The site on this MoaD/ThiS family protein posed a mixed chemical problem. Its strands exposed hydrophobic side chains next to lysines, and the neighbouring loops mingled acidic, basic and uncharged polar groups. A binder had to cover the greasy surface without leaving polar atoms buried and unpaired.

Target sequence: MALRIKLFGTLAHLAKTHELNIKLEREKPIGEILREYIPNYDKLKDVIIIVNGLRVNEEFLVKEGDEIKVFPVISGG

Starting antibody Fv: VH: QVQLQQSGPELVRPGVSVKISCKGSGHSFTDSFIHWVRQSHVKSLEWIGVIDTDSGVTNYNQRFKGKATMTVDKSSSTAYLELARLTSEDSAIYYCSRDDYSDEGLESYWGQGTTLTVSS VL: DIMLTQSPLSLPVSLGDQASISCRSSQGLYYPKNGNFLEWYLQKPGQSPKLLIYKGSTRASGVPDRFSGSGSGTDFILKISRVEAEDLGVYYCFQTYGLSPTFGGGTKLEIK

A model of the two together, with the target as the first chain:
Amino acid sequence: MALRIKLFGTLAHLAKTHELNIKLEREKPIGEILREYIPNYDKLKDVIIIVNGLRVNEEFLVKEGDEIKVFPVISGG
Amino acid sequence: QVQLQQSGPELVRPGVSVKISCKGSGHSFTDSFIHWVRQSHVKSLEWIGVIDTDSGVTNYNQRFKGKATMTVDKSSSTAYLELARLTSEDSAIYYCSRDDYSDEGLESYWGQGTTLTVSS
Amino acid sequence: DIMLTQSPLSLPVSLGDQASISCRSSQGLYYPKNGNFLEWYLQKPGQSPKLLIYKGSTRASGVPDRFSGSGSGTDFILKISRVEAEDLGVYYCFQTYGLSPTFGGGTKLEIK
Repeated sequence: MALRIKLFGTLAHLAKTHELNIKLEREKPIGEILREYIPNYDKLKDVIIIVNGLRVNEEFLVKEGDEIKVFPVISGG
Repeated sequence: QVQLQQSGPELVRPGVSVKISCKGSGHSFTDSFIHWVRQSHVKSLEWIGVIDTDSGVTNYNQRFKGKATMTVDKSSSTAYLELARLTSEDSAIYYCSRDDYSDEGLESYWGQGTTLTVSS
Repeated sequence: DIMLTQSPLSLPVSLGDQASISCRSSQGLYYPKNGNFLEWYLQKPGQSPKLLIYKGSTRASGVPDRFSGSGSGTDFILKISRVEAEDLGVYYCFQTYGLSPTFGGGTKLEIK
């Protein structure tokens, strides 16, 4: 069982994939994972992170079996 | 054109269960998130939970655990909310809503609502 | 649960007036990389809610520019620069930061 992360828009281009499948030894903040696996992630100004349908910030702890979708936000408000 | 069509009004006695449907028109139902929200005359809007139509994974408001069960039938593009052991406190309008995320931002679509009346 | 407190509860206006509606959160809703976890909805009589603003200040598609959202963290304001008849109804703020999203109690915008 793996952590599955679907990447959209610019994130998919940066990562050169639309999906990450990651084995976790323990729960981890989602931001650490995205920073590790998505080149230049820190240069993005905004992202929307959805874990199991919940909108979360980068400190949210994720585990194997969670369904994660990450979207870039192009226009700021 | 995304639309959500909910099942018709329900009038039921206390103690029974009811299952409300929310049928999506459109192709990509399996790439969306369906939220359920209720609105009573006395209380404001209450969030019940969310289901990922892709995986079927759910998150429930703690207050509705054991009361509500959310499911999805991908083949018919239909989400369901089942409510158990109904009481008069469950009388409300129940809404489904769909969030779509894209490069153009968030689009939110709501069903027309399903009125549930629980009376003795 | 994160509590959202809206004020005023009722806001009588004349057409063409500016209106301001406040939403205060019991916890901060801002995170640097993710923005504000706050939305605004309008529910017209007999209708389902309609999204106006997300991330605190971003207008949803098709929402007129007379609607603007501002604020950050715990204090948020929705402004309507020139109220039109179609703007009447109940406005709700909605937080998506917590594990259980919650709505404010609503603000009814109505004609004097």

Residues are numbered sequentially along each chain, and the antibody's are marked heavy or light. Binding was never measured: every structure and outcome here was a prediction. Each round mutated the baseline, the best design up to that point.

## Round 1: light N34L and K55R

Light N34, in CDR-L1, hydrogen-bonded to the backbone of target V47 and E58, while light K55, in CDR-L2, formed a salt bridge with target D46. By the model's reckoning, the N34L/K55R variant was a far weaker binder than the baseline, and it was dropped. It could not be placed reliably on the target. Leucine cannot make asparagine's side-chain hydrogen bonds, a plausible cause, although the arginine may have contributed.

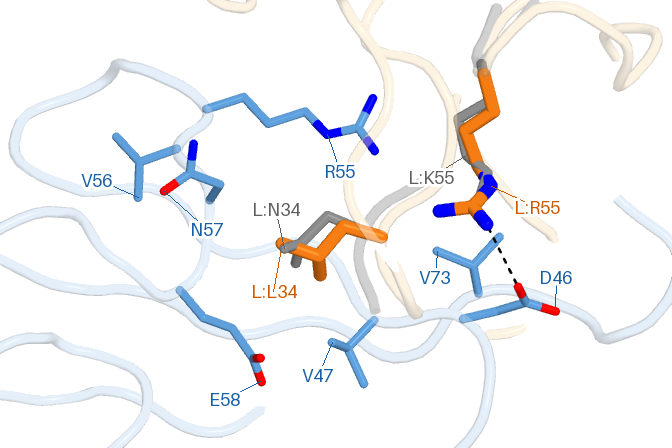
Light N34L and K55R near target D46, V47 and E58, with old side chains gray, new ones orange and target residues blue. These views use one predicted model apiece and draw its polar contacts as dashes; some don't hold up in repeat predictions, and the text doesn't count them.

## Round 2: light Y31R and T58A

Light Y31, in CDR-L1, lay against target N57, E58 and E59 and hydrogen-bonded to E59. Light T58, in CDR-L2, only grazed target G76. With Y31R and T58A introduced, predicted binding became much looser, so the baseline stood. No dependable binding mode emerged. Arginine might seem suited to two glutamates, but the flat tyrosine ring may have mattered more than charge.

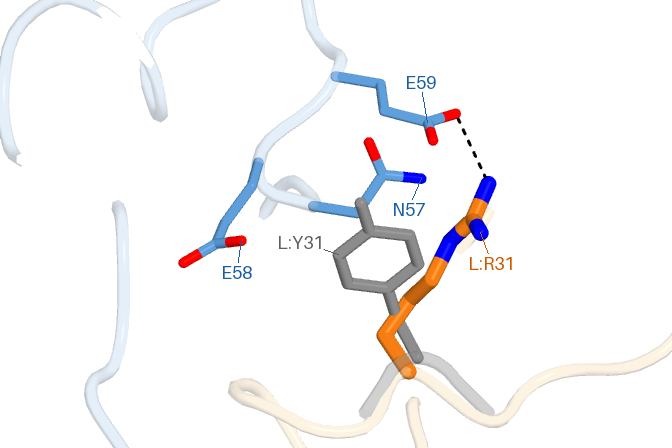
Light Y31R with target N57, E58 and E59.

## Round 3: light G35S and T58V

Light G35, in CDR-L1, brushed target D46, and light T58 brushed target G76. The model suggested that G35S with T58V severely hindered recognition, and neither was kept. The variant's placement was uncertain, which such marginal contacts did not explain. Glycine may have allowed a loop shape that serine resisted.

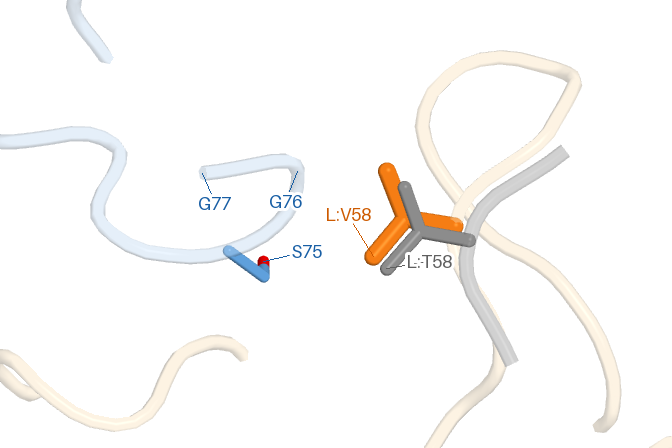
Light T58V near target S75, G76 and G77.

## Round 4: heavy S55Y and D103N

Heavy S55, in CDR-H2, rested on target E67, and heavy D103, in CDR-H3, skimmed target G9 and P72. Predicted affinity after S55Y and D103N was reduced, and the pair was discarded. Yet the tyrosine reached target R4 as well as E67, and the asparagine also skimmed target I74. Elsewhere, heavy D31 met target F8 and heavy D54 paired with target K69. These added contacts did not account for the decline.

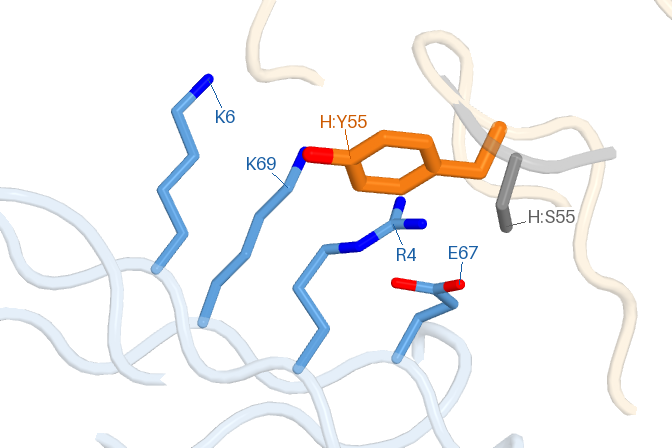
Heavy S55Y with target R4, K6, E67 and K69.

## Round 5: light Y31H and F37D

Light Y31 covered target N57 to E59, and light F37, also in CDR-L1, covered the adjoining R55 to N57. With Y31H and F37D, affinity was expected to decrease, leaving the baseline in place. The model found no convincing arrangement. Histidine offered a smaller ring and aspartate none, so the pair probably left this target loop poorly covered.

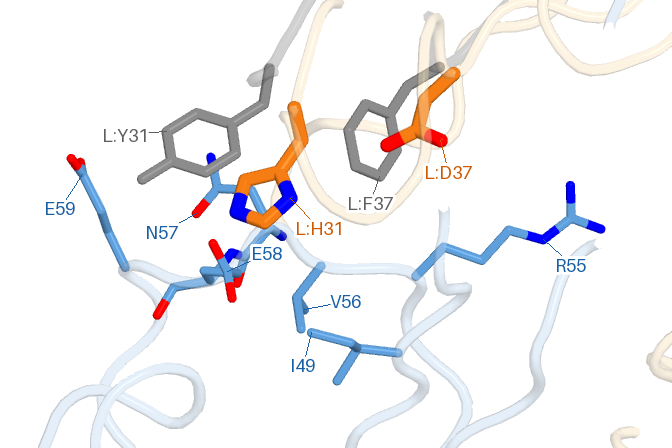
Light Y31H and F37D, overlaid on the earlier design's pose, with target R55 to E59.

## Round 6: heavy D54W

Heavy D54, in CDR-H2, formed a salt bridge with target K6. The computed effect of D54W on binding was a large reduction, and it was rejected. No trustworthy complex resulted. Tryptophan removed the lysine's countercharge and added bulk to a polar patch, and either could have been responsible.

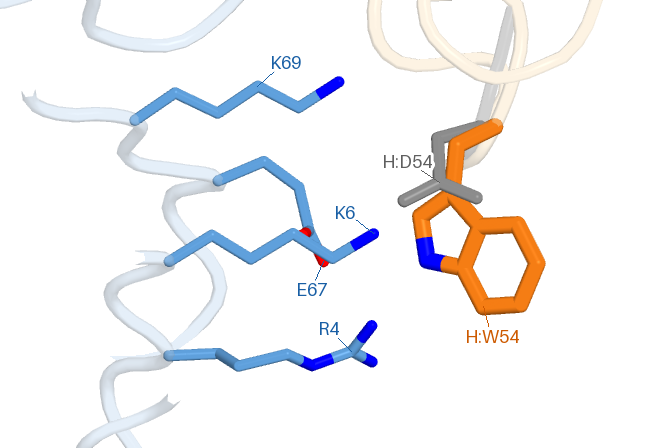
Heavy D54W, overlaid on the earlier design's pose, with target R4, K6, E67 and K69.

## Round 7: heavy Y101W

Heavy Y101, in CDR-H3, sat on target I48, I50 and F71 and hydrogen-bonded to target R55. By the model's reckoning, the Y101W variant was a stronger binder, and it became the baseline. Tryptophan kept the hydrophobic contacts and leaned against R55 without the hydrogen bond. Light N34 gained a backbone hydrogen bond with R55, and light P101 met target L54.

The salt bridges from heavy D31 to target K6 and from light E39 to target R55 disappeared, and light T96 eased away from R55. The larger ring probably covered the hydrophobic strands well enough to outweigh those losses.

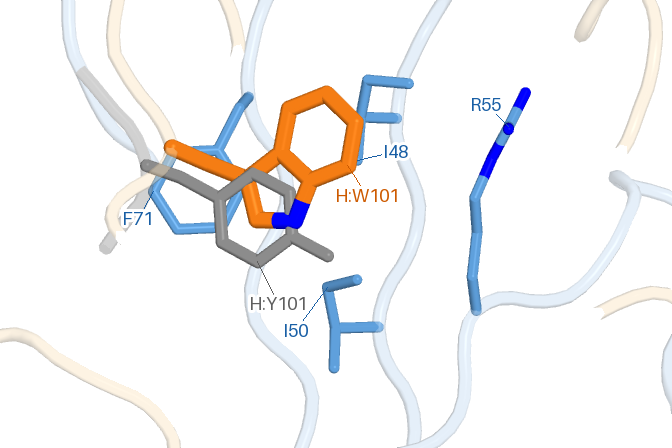
Heavy Y101W with target I48, I50, R55 and F71.

## Round 8: light K33R and F37Y

Light K33, in CDR-L1, hydrogen-bonded to the backbone of target Y41, D42 and L44, while light F37 lay along target R55 to N57. Introducing K33R and F37Y loosened predicted binding, and the baseline stayed. Arginine formed salt bridges with target D42 and E58, but lost the hydrogen bonds to Y41 and L44 and approached the positive target R35. Tyrosine added a hydrogen bond to the target V56 backbone. This round alone could not assign the cost to either mutation.

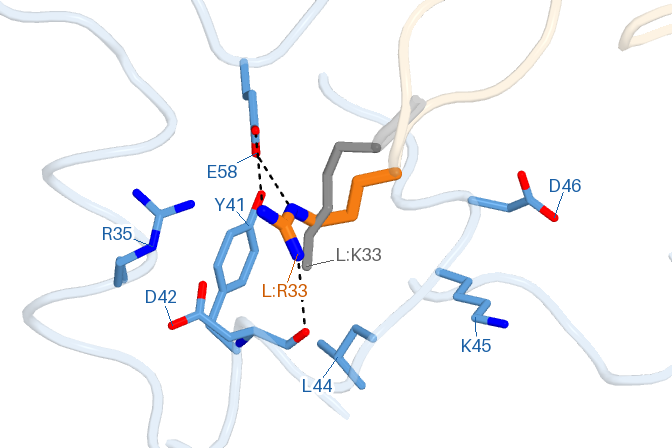
Light K33R with target R35, Y41, D42, L44 and E58.

## Round 9: heavy D52Q and light P101N

Heavy D52, in CDR-H2, formed a salt bridge with target K69, and light P101, in CDR-L3, pressed against target L54. The model suggested that D52Q with P101N greatly hindered recognition, so both were set aside. The complex was poorly determined. Losing a charge pair and losing a rigid, nonpolar contact were both credible causes.

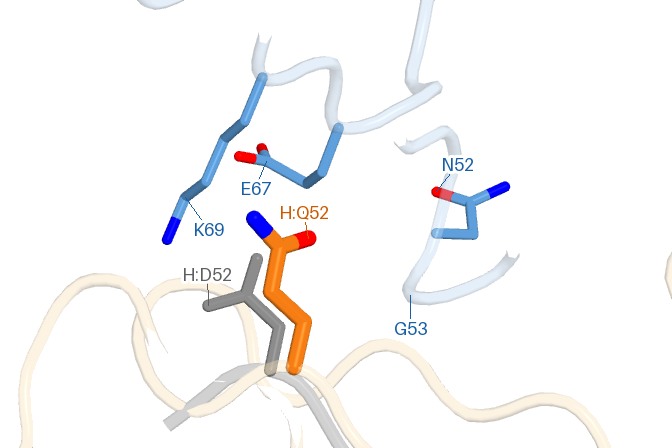
Heavy D52Q, overlaid on the earlier design's pose, with target N52, G53, E67 and K69.

## Round 10: heavy E104K and light F37S

Heavy E104, in CDR-H3, had no consistent target contact, whereas light F37 covered target R55 to N57. Predicted affinity after E104K and F37S was sharply reduced, and neither advanced. The binding geometry was unresolved. As in round 5, removing the phenyl ring was a likely cause, though the charge reversal could have acted indirectly.

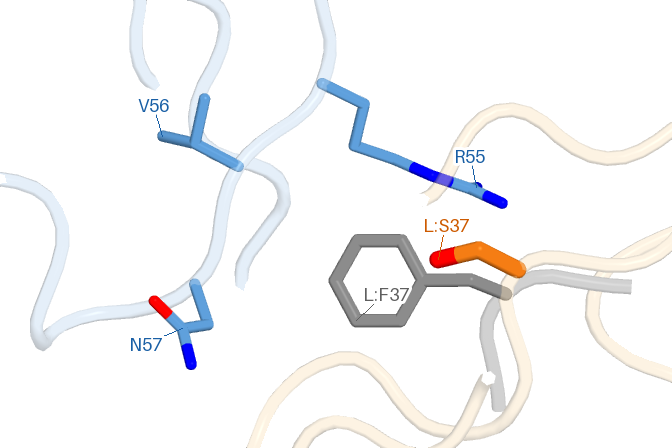
Light F37S with target R55, V56 and N57.

## Round 11: heavy W101Y and light T58N

Heavy W101 lay on target I48, I50, R55 and F71, and light T58 now rested against target G76. With W101Y and T58N, affinity was expected to fall, so the baseline was retained. Tyrosine kept the hydrophobic partners but lost R55, and asparagine made no lasting contact. Heavy D31 regained target K6, while light K33 lost a backbone hydrogen bond with target D46. The result fitted the preference for tryptophan in round 7, although T58N may have shared the cost.

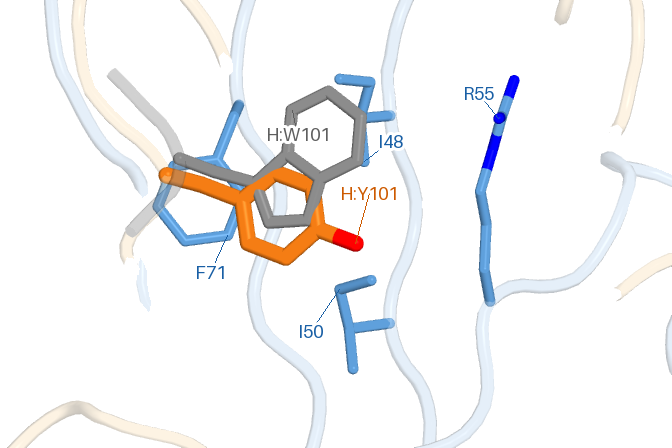
Heavy W101Y with target I48, I50, R55 and F71.

## Round 12: light Y31L and T96V

Light Y31 still lay along target N57 to E59, while light T96, in CDR-L3, just reached target R55. The modelled effect of Y31L and T96V on binding was a steep reduction, and they were dropped. The variant had no reliable placement. Like arginine and histidine, leucine lacked tyrosine's combination of ring and hydroxyl, though none of these was tested alone.

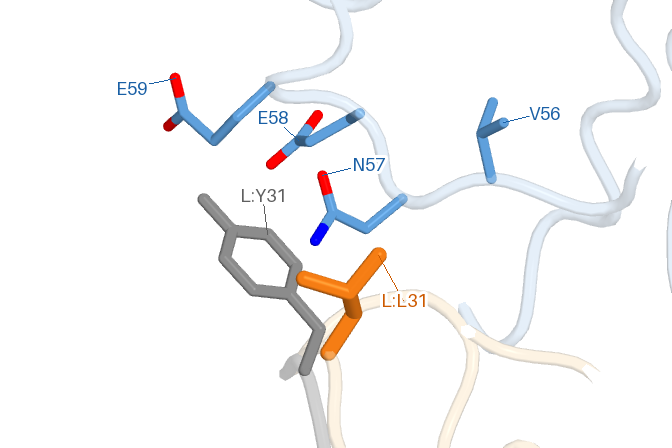
Light Y31L, overlaid on the earlier design's pose, with target V56 to E59.

## Round 13: light P101I

Light P101 sat against target L54. By the model's reckoning, the P101I variant was a far weaker binder, and proline stayed. No credible complex was obtained. Since isoleucine is also nonpolar, proline's compact shape or its hold on the CDR-L3 backbone probably mattered, which would fit round 9 too.

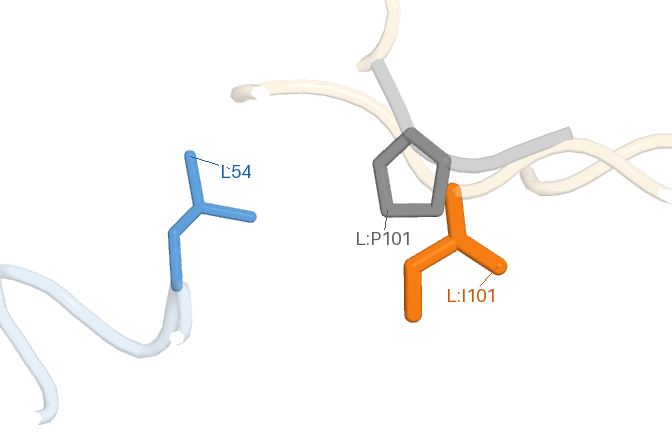
Light P101I, overlaid on the earlier design's pose, with target L54.

## Round 14: light S57D

Light S57, in CDR-L2, grazed G77 at the target's C-terminus. Introducing S57D left predicted binding about steady, and it was not adopted. Aspartate found no stable partner, although the salt bridge from heavy D31 to target K6 reappeared. The position was probably too peripheral to matter much.

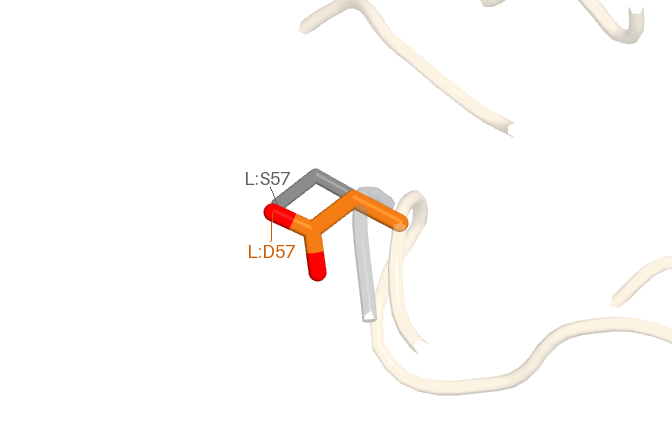
Light S57D, with no target residue close enough to draw.

## Round 15: heavy D31N and light K33R

Heavy D31, in CDR-H1, had no persistent contact in the baseline, while light K33 bonded to the backbone of target Y41, D42 and L44. The model suggested that D31N with K33R enhanced recognition, and both entered the baseline. Asparagine settled against target F8, where a neutral amide was perhaps easier to bury than a charge.

Arginine again paired with target D42 and E58 despite the nearby R35, but this time preserved all of lysine's backbone hydrogen bonds. Its value may therefore have depended on its companion mutation, or F37Y may have caused the decline in round 8.

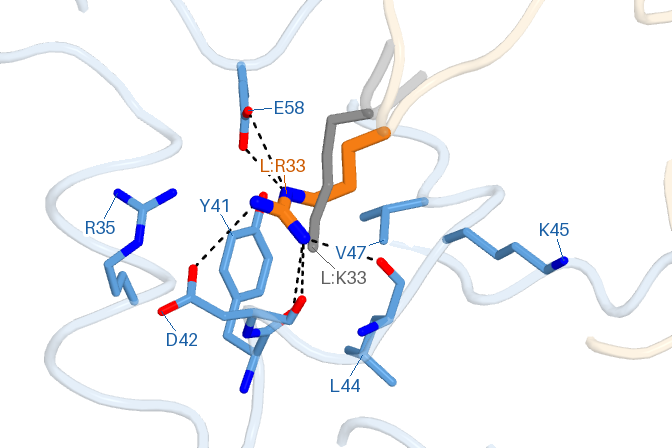
Light K33R with target R35, Y41, D42, L44 and E58.

## Round 16: light Y97W and L99K

In CDR-L3, light Y97 hydrogen-bonded to target N57, and light L99 skimmed target L54 and F60. Predicted affinity after Y97W and L99K was improved, and both were kept. Tryptophan only grazed N57 and lysine only grazed L54, so direct contacts did not explain the gain.

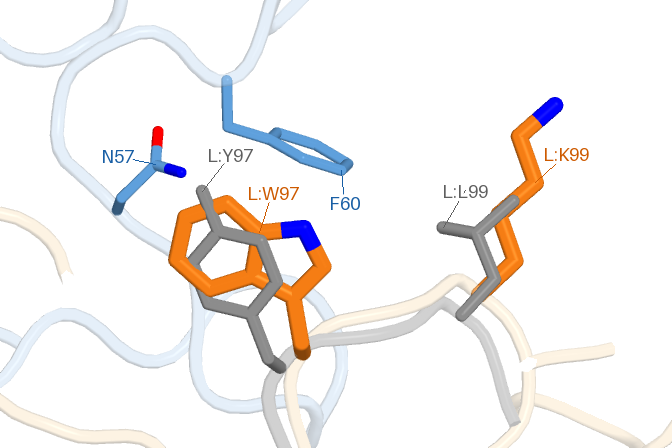
Light Y97W and L99K with target N57 and F60.

## The resulting design and its lessons

The best design carried heavy D31N and Y101W with light K33R, Y97W and L99K. Its interface was modelled with confidence, and its predicted binding was far better than at the start.

Final sequence: VH: QVQLQQSGPELVRPGVSVKISCKGSGHSFTNSFIHWVRQSHVKSLEWIGVIDTDSGVTNYNQRFKGKATMTVDKSSSTAYLELARLTSEDSAIYYCSRDDWSDEGLESYWGQGTTLTVSS VL: DIMLTQSPLSLPVSLGDQASISCRSSQGLYYPRNGNFLEWYLQKPGQSPKLLIYKGSTRASGVPDRFSGSGSGTDFILKISRVEAEDLGVYYCFQTWGKSPTFGGGTKLEIK

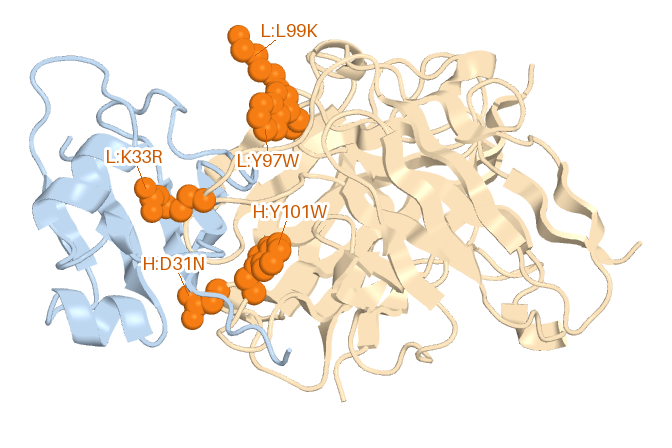
The whole final complex, with the target pale blue, the binder pale orange and the side chains changed from the start as orange spheres.

On the target's strands, the predictions favored a large aromatic over I48, I50 and F71, with tryptophan at heavy 101 the only gain traced to a single mutation. Heavy F33 helped cover that patch. Beside it, aspartates at heavy 52 and 54 paired with target K6 and K69.

Along the target's loop from L54 to E59, the favored arrangement was proline at light 101, tyrosine at light 31 and phenylalanine at light 37, with asparagine at light 34 bonding to the target backbone. A long basic side chain at light 33 served the backbone of target Y41, D42 and L44. The evidence for most of these came from paired mutations and was correspondingly less certain.

The predictions argued against removing those aspartates, replacing the CDR-L1 rings, or substituting the proline, even with another nonpolar residue. They also cautioned against judging a design by its added contacts, since some variants gained hydrogen bonds or salt bridges and still fared worse.